# Mutating an antibody Fv against a DUF488 family protein

The starting design is an antibody Fv set against a helical face and a neighbouring loop of a DUF488 family protein. All structures and binding outcomes here come from computation, and none has been measured.

Target sequence, possibly a single domain: MDRVLRMKRVYDPPAGDDGHRVLVDRLWPRGLAKEAARVDEWPKEVTPSTELRKWYHEDPDGRRDEFTRRYLHELDGPDQQAGLARLWAALGRGPVTLLTSAKDVAHSHVPVLVSVLEGKPGSGGHGGRPHGGGPKS

Starting design: VH: EVQLQQSGPELVKPGASVKISCKTSGYTFTDYLMYWVKQSLGKSLEWIGGNYPISGKTTYKQFFKGKATLTVDKSSSTAYMELRSLTSEDSAVYYCARTRLSRSGVFDFWGQGTSVTVSS VL: DIVMTQSQKFMSTSVGDRVSVTCKSSQNIYFYLAWYQQKPGQSPKALIYSASTRASGVPDHFTGSGSGTDFTLTISNVQSADLAEYFCQQGNLFPVTFGGGTKLEIK

Folding the sequences together gives this model.
């Protein structure tokens, strides 16, 4: 069974094929009622720390590679590994859609998390996704 | 303290099978991946394959399909590798090693190794 | 498969020296590179991952650098306890692959 993993802005309307809808932001989206969002899971432990997020946003273009490295390091912790394991298990049960309020999803933390989840055994060669635009540098 | 304790050395005849165990402690077994690595005398490390214990899914490097069978027992937090139809080319030290889901790619804790010697 | 090449099979150095072990990948692996130390008769021990992040408990005289295809493990102020073989390993694509190793000898 092929795993289906998607990224989407939380403000985009829910779709029938979203499957399990997972909010991967540390804070709840402004102006969005919980009933309207249709979020099935909110694993804050797999999101970047507030400190790392603020640091990244001071210079996203210059800090992308180091942000990715630090975020991967944060994901090494036991709570983070437990959260990742639950998301992996959800992917075995059906489609998963990762949701964020980030305006530019491609330059957010979400592609890093997608690369982590797609790199598990049985997924095939999914490396390299966290480097979202080639040598931008 | 994370520990991976492997079963002891095996001295066996060609054609036999061996089953190596890797008992874990100090962490939640189902939250991590377990990989197996072969190291022949004087040679580099070769990845054999691995398990994701929460699902029981396995993956193998193509060369090792049919040679190795990887299993887990969640209740005892133990991973196993069975090597079948042994030949002298299977003589090596075999390691279990834990890796993280975070795609850091590192094998952060290793068993002590299990020596398998195949001699006629 | 991604081929990892450590062109220096053996290196000799003296206590107090600075030594660099190199590793080259056959294609871009970004920063998904780990270094391991294996002392005689022991299992490998992780030193560096993500090219430059030291594993827990690893002394700061080990530093990793590089990205893309060219990577370096630098051992500053070499100590007698650093006598070992050093392996690089890529974690970008399956199958996971290792370099051939570099044996560090101390004069």
């Amino acid at each position: 069974m092929d795993r289906v993993l998607r990224m989407k802005r939380v403000y985009d309307p829910p779709a029938g094929d979203d499957g399990h809808r997972v909010l991967v932001d540390r804070l709840w989206p402004r102006g969005l009622a919980k009933e309207a969002a249709r979020v099935d899971e909110w694993p804050k432990e797999v999101t970047p720390s507030t400190e790392l997020r603020k640091w990244y946003h001071e210079d996203p273009d210059g800090r992308r590679d180091e942000f990715t490295r630090r975020y991967l390091h944060e994901l090494d912790g036991p709570d983070q590994q437990a959260g990742l394991a639950r998301l992996w298990a959800a992917l075995g049960r059906g489609p998963v859609t990762l949701l964020t309020s980030a305006k530019d999803v491609a330059h957010s933390h979400v592609p890093v998390l997608v690369s982590v989840l797609e790199g598990k055994p049985g997924s095939g060669g999914h490396g390299g996704r966290p480097h979202g635009g080639g040598p931008k540098s | 303290e994370v520990q991976l304790q492997q079963s002891g050395p095996e001295l066996v005849k060609p054609g036999a099978s061996v089953k190596i165990s890797c008992k874990t402690s100090g962490y939640t077994f189902t939250d991590y991946l377990m990989y197996w690595v072969k190291q022949s005398l004087g040679k580099s490390l070769e990845w054999i394959g691995g398990n994701y214990p929460i699902s029981g899914k396995t993956t193998y490097k193509q060369f090792f399909k049919g040679k190795a069978t990887l299993t887990v027992d969640k209740s005892s937090s133990t991973a196993y590798m069975e090597l079948r139809s042994l030949t002298s080319e299977d003589s090596a030290v075999y390691y279990c090693a834990r890796t993280r889901l975070s795609r850091s790619g590192v094998f952060d804790f290793w068993g002590q190794g299990t020596s398998v010697t195949v001699s006629s | 498969d991604i081929v990892m090449t450590q062109s220096q099979k053996f290196m000799s150095t003296s206590v107090g020296d600075r030594v660099s072990v190199t590793c080259k990948s056959s294609q871009n692996i970004y920063f998904y590179l780990a270094w391991y130390q294996q002392k005689p008769g022991q299992s490998p021990k992780a030193l560096i991952y993500s090219a430059s992040t030291r594993a827990s408990g690893v002394p700061d005289h080990f530093t990793g650098s590089g990205s893309g295809t060219d990577f370096t493990l630098t051992i500053s102020n070499v100590q007698s306890a650093d006598l070992a073989e050093y392996f690089c390993q890529q974690g970008n694509l399956f199958p996971v692959t290792f370099g051939g190793g570099t044996k560090l000898e101390i004069k």

Numbering runs sequentially along each chain. Antibody residues are marked heavy or light, and unmarked residues belong to the target.

Heavy CDR-H3 lies across the middle of the site, where heavy R100 forms a salt bridge with D76 and heavy L101 rests on L84 and A85. On one side, heavy CDR-H1 meets Q81 and A82, while CDR-H2 reaches W88 and places heavy K57 near R3. On the other, the light chain covers the helix from T68 to D76, and light F94 touches loop residue P121. A script chooses the mutations, and each design is built on the running best and compared with it.

## Aromatic contacts at W88 and L72

The first design carries heavy Y52F, in CDR-H2, where the tyrosine packs against W88. Computed binding goes up, and this becomes the running best. The phenylalanine keeps W88 and adds P121 as the pose shifts. Heavy Y35 gains a hydrogen bond to the P121 backbone, heavy I54 reaches A89 and heavy R103 meets L72, while light S50 leaves R69. A ring without a hydroxyl probably suits these largely nonpolar neighbours, though the shift may also contribute.

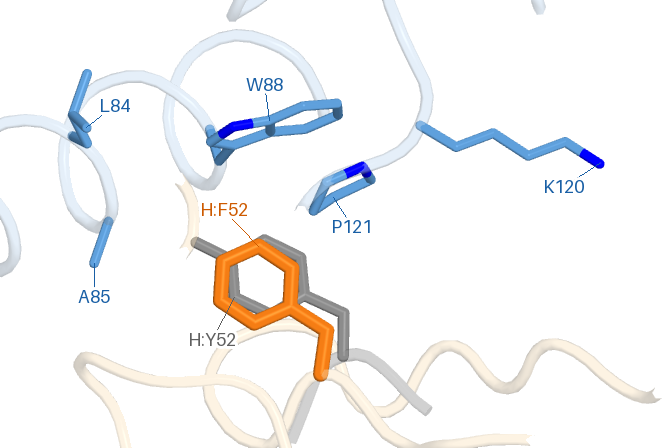
Heavy Y52F among target L84, A85, W88, K120 and P121, with the old side chain gray, the new one orange and target residues blue. In every panel, a dashed line is a polar contact in that particular model; the text goes by what most predictions agree on, which may be fewer bonds.

Light F31Q replaces a CDR-L1 ring that lies on R69 and L72. Computed binding goes down sharply, and the model cannot place the antibody with confidence. A flexible, polar glutamine is probably a poor substitute for a flat face covering leucine and the arginine side chain.

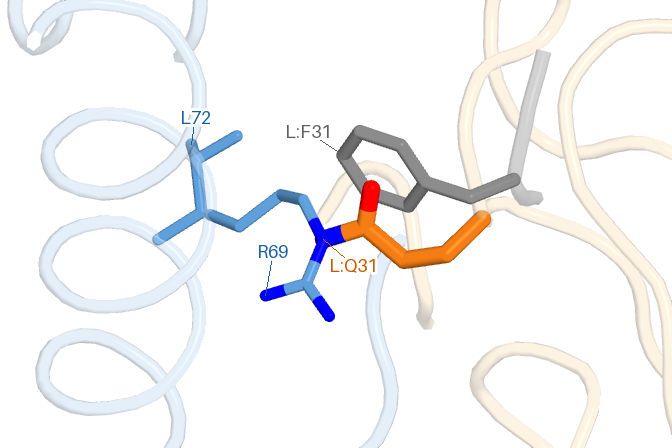
Light F31Q with target R69 and L72.

The next design combines heavy F52S/G105M. Heavy F52 contacts W88 and P121, while heavy G105, in CDR-H3, only grazes G122. The result is a large drop in computed binding, with no reliable pose. Serine gives up the ring's packing surface, and methionine may crowd the loop or restrict a backbone that needs glycine. Either could be responsible.

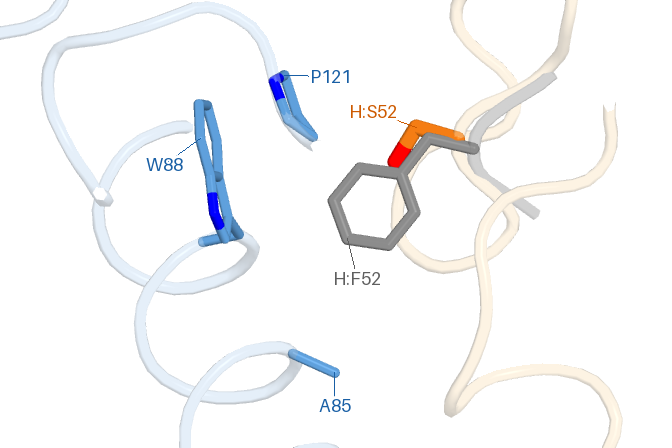
Heavy F52S, laid onto the earlier pose, with target A85, W88 and P121.

Light F31D puts an acid in place of the ring on R69 and L72. Computed binding again goes far down, and the pose is uncertain. Aspartate could in principle pair with R69, but the likely need here is broad nonpolar cover, which a short charged group cannot supply.

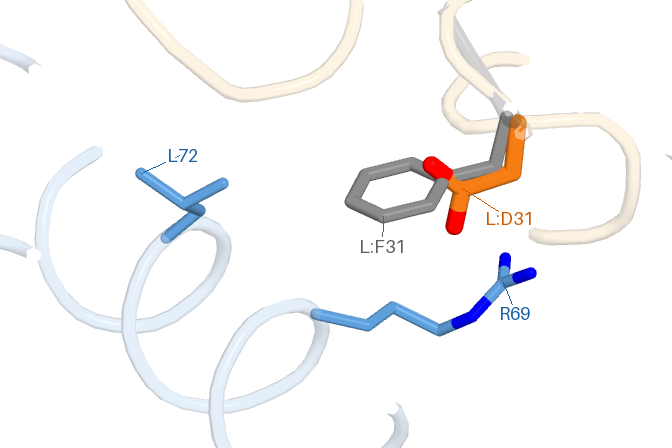
Light F31D, laid onto the earlier pose, with target R69 and L72.

## Around P121 and the heavy-chain loops

Heavy L33S changes a CDR-H1 leucine that packs against P121. Computed binding goes down steeply, leaving no trustworthy placement. Serine is probably too small and polar to replace the leucine against proline, and it may also support the neighbouring antibody loops less well.

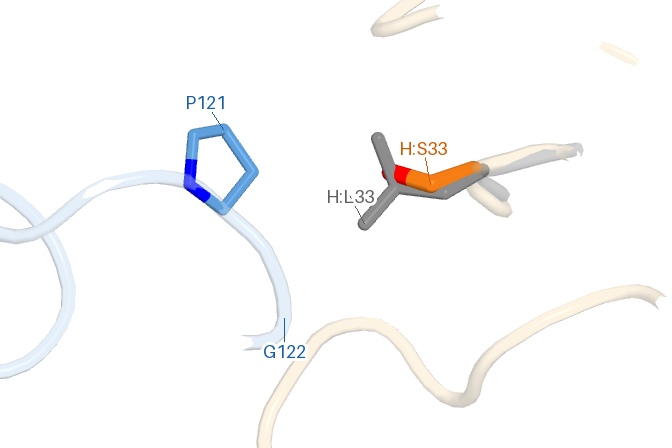
Heavy L33S, laid onto the earlier pose, with target P121 and G122.

Heavy L33V/R100K makes two conservative substitutions. Heavy L33 touches P121, and heavy R100 lies against D76 and Q81, with a salt bridge to D76 and a hydrogen bond to its backbone. Together they send computed binding far down, and no dependable pose emerges. Valine has less reach than leucine, and lysine keeps the charge without arginine's spread of hydrogen-bond donors. Their separate effects are unknown.

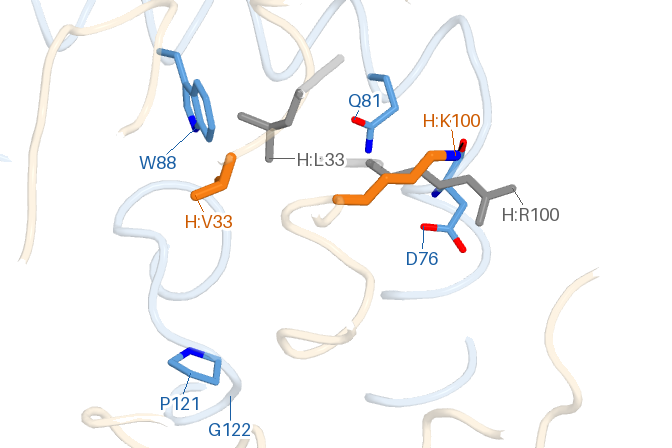
Heavy L33V/R100K with target D76, Q81, W88, P121 and G122.

Heavy K57E/light V96L alters CDR-H2 and CDR-L3, at positions that have no steady target contact in the running best. Computed binding goes up by a large margin, and both mutations are carried forward. Heavy E57 forms a salt bridge with R3 and a hydrogen bond with W88, while light L96 reaches P121.

The pose shifts as well. Heavy S104 bonds to the K120 backbone and light Y32 settles on G122 and S123, while heavy L33, Y35 and F52 lose their contacts with P121. An acid plausibly suits R3 better than a like-charged lysine, and leucine extends farther toward the proline than valine, but neither mutation can be credited alone.

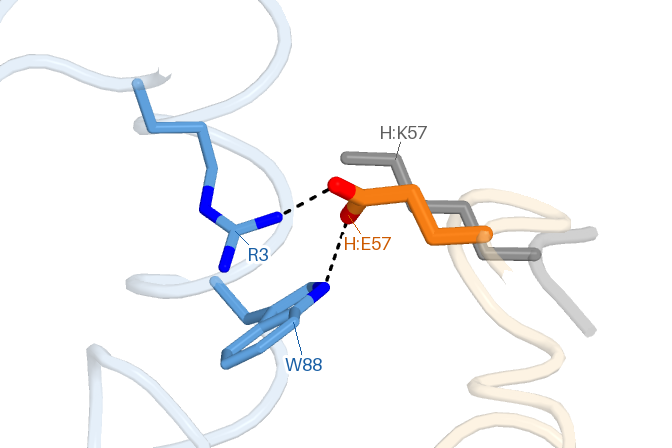
Heavy K57E with target R3 and W88.

## The two flanks of the site

Light F31T replaces the ring that now spans T68, R69 and L72. Computed binding goes down heavily, and the model finds no convincing arrangement. Threonine's methyl group apparently cannot stand in for the ring. Together with glutamine and aspartate, this suggests a need for a large nonpolar surface, although no other hydrophobic residue is tested here.

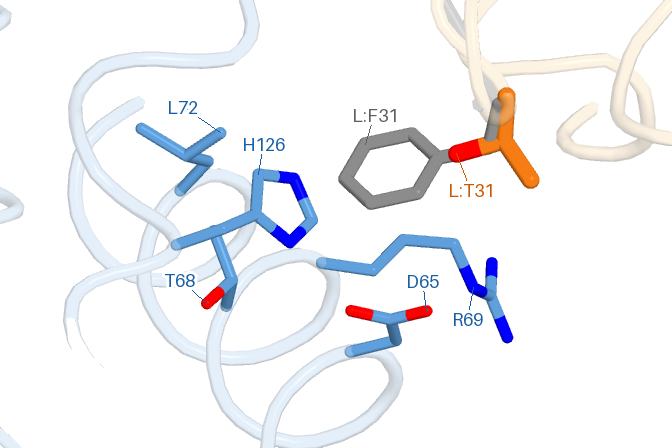
Light F31T, laid onto the earlier pose, with target D65, T68, R69, L72 and H126.

In heavy F52N/E57V, both mutations sit by W88: heavy F52 packs against it, and heavy E57 hydrogen-bonds to it while pairing with R3. Computed binding goes down. The asparagine still touches W88, but the valine only brushes M1, and heavy D31 loses Q81, A82 and A85. The missing salt bridge and the smaller surface against tryptophan are both plausible causes.

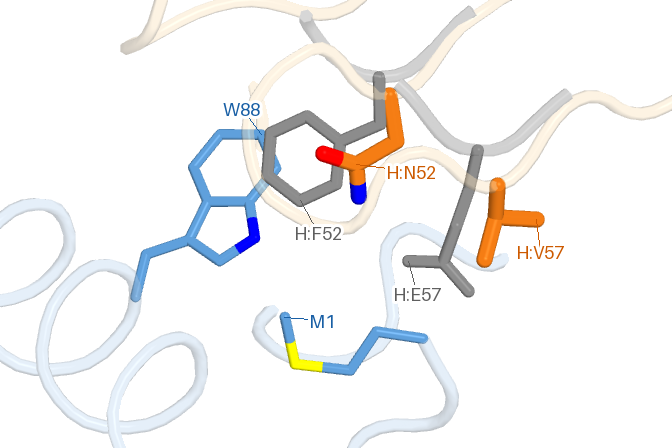
Heavy F52N/E57V with target M1 and W88, the old binder laid onto the new pose.

Light Y32M/T53Y spans CDR-L1 and CDR-L2. Light Y32 contacts L72, G122, S123 and H126, hydrogen-bonding to the histidine, and light T53 hydrogen-bonds to R69. Computed binding holds about level, so the running best stays. The methionine makes only glancing contact with L72 and G124, while the new tyrosine lies on R69 and H73. Hydrogen bonds appear from light Y49 to H73 and light S52 to R69, and disappear from heavy S104 to K120 and light N92 to S123. Gains on the helix may offset losses on the loop.

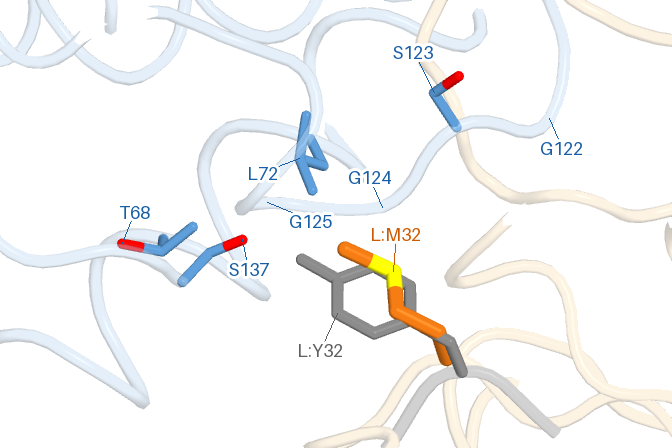
Light Y32M with target T68, L72, G122, S123, G124 and G125.

Light Y30F removes the hydroxyl from a CDR-L1 ring resting on S123 and H126. Computed binding is essentially unchanged, and the mutation is not kept. Phenylalanine touches the same residues, suggesting that the hydroxyl adds little.

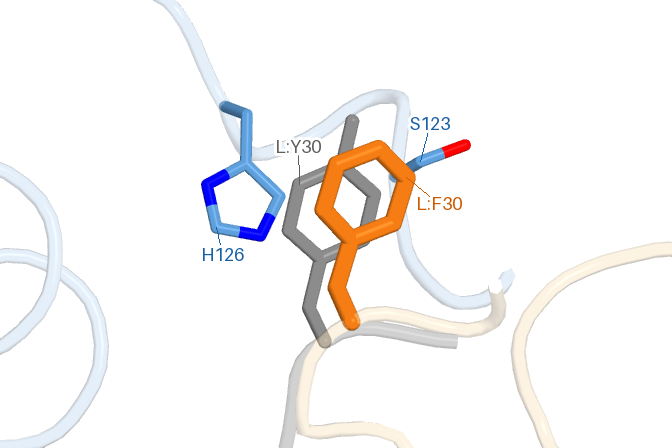
Light Y30F with target S123 and H126.

## CDR-H3 and the central helices

Heavy F52Y/L101T restores the starting tyrosine beside W88 and changes the CDR-H3 leucine that covers L84 and A85 while bonding through its backbone to Q81. Computed binding goes a long way down, with no credible pose. Tyrosine was already the less favoured ring at heavy 52, and threonine offers less nonpolar surface than leucine, so both may contribute.

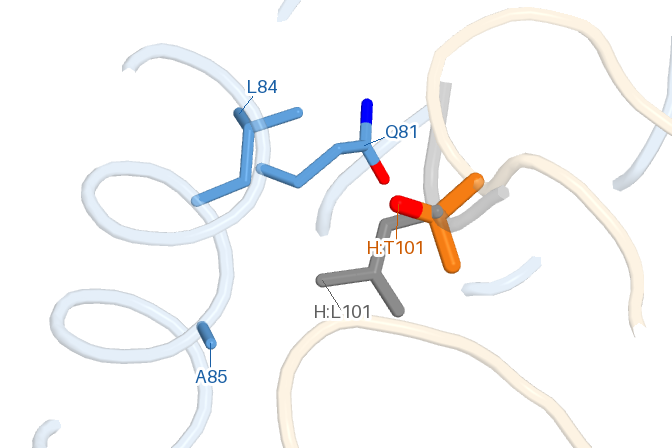
Heavy L101T, laid onto the earlier pose, with target Q81, L84 and A85.

Heavy L101H changes only that leucine, with its contacts to Q81, L84 and A85. On its own it takes computed binding far down and leaves the placement unresolved. A rigid, polar imidazole probably fits poorly against leucine and alanine. This supports the idea that heavy 101 needs an aliphatic side chain of about leucine's size.

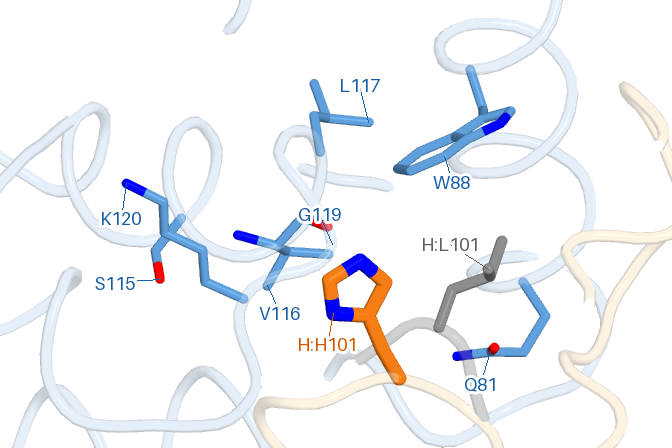
Heavy L101H, laid onto the earlier pose, with target Q81, W88, V116 and K120.

Heavy R103Q replaces a CDR-H3 arginine that lies against L72 and D76 and forms a salt bridge with the latter. Computed binding goes up, making this the running best. The glutamine stays against D76 and hydrogen-bonds to both it and the L72 backbone, while light Y49 gains a hydrogen bond to H73. Since heavy R100 already pairs with D76, a shorter, neutral hydrogen-bonding group may fit better than another positive charge.

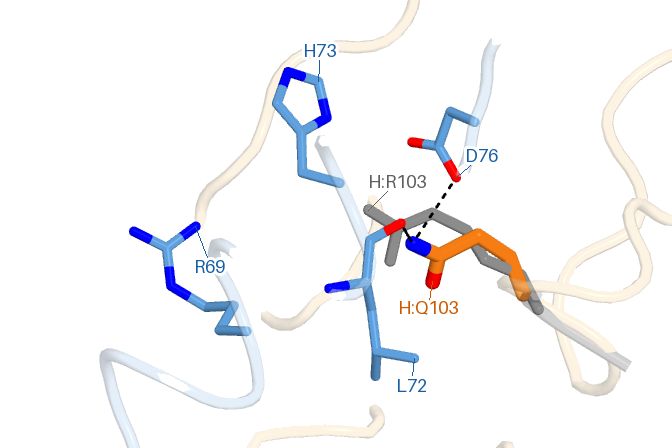
Heavy R103Q with target R69, L72, H73 and D76.

## What this target wants

The best design overall carries heavy Y52F/K57E/R103Q and light V96L. Its computed binding is far above that of the start, and its predicted interface is confident.

Final design: VH: EVQLQQSGPELVKPGASVKISCKTSGYTFTDYLMYWVKQSLGKSLEWIGGNFPISGETTYKQFFKGKATLTVDKSSSTAYMELRSLTSEDSAVYYCARTRLSQSGVFDFWGQGTSVTVSS VL: DIVMTQSQKFMSTSVGDRVSVTCKSSQNIYFYLAWYQQKPGQSPKALIYSASTRASGVPDHFTGSGSGTDFTLTISNVQSADLAEYFCQQGNLFPLTFGGGTKLEIK

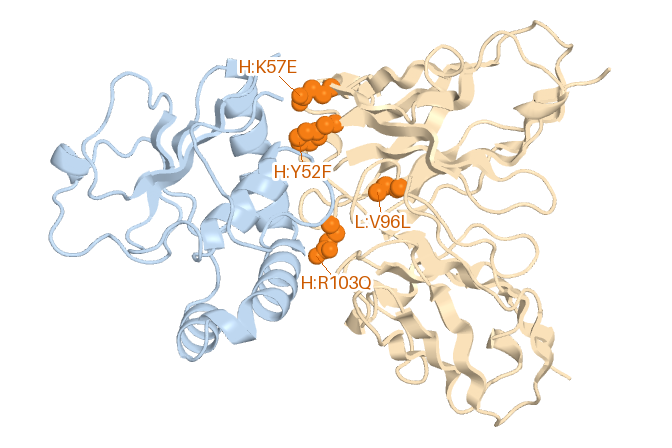
The final complex, with the target pale blue, the binder pale orange and side chains that differ from the start as orange spheres.

The predictions favor nonpolar side chains on the helices: phenylalanine at light 31 over T68, R69 and L72, leucine at heavy 101 over L84 and A85, and phenylalanine at heavy 52 against W88. Around D76 they favor glutamine at heavy 103, alongside the retained heavy R100 salt bridge and hydrogen bonds from heavy S102 and light Y49. Glutamate at heavy 57, facing R3, and leucine at light 96, against P121, are favored as a pair.

The light-chain contacts with S123 and H126 look more tolerant, accepting either ring at light 30 and the combined change at light 32 and 53. The predictions argue against small or polar replacements at light 31, heavy 101 and heavy 33, and against the paired changes that remove the ring at heavy 52. Even conservative substitutions deserve caution, as heavy L33V/R100K shows.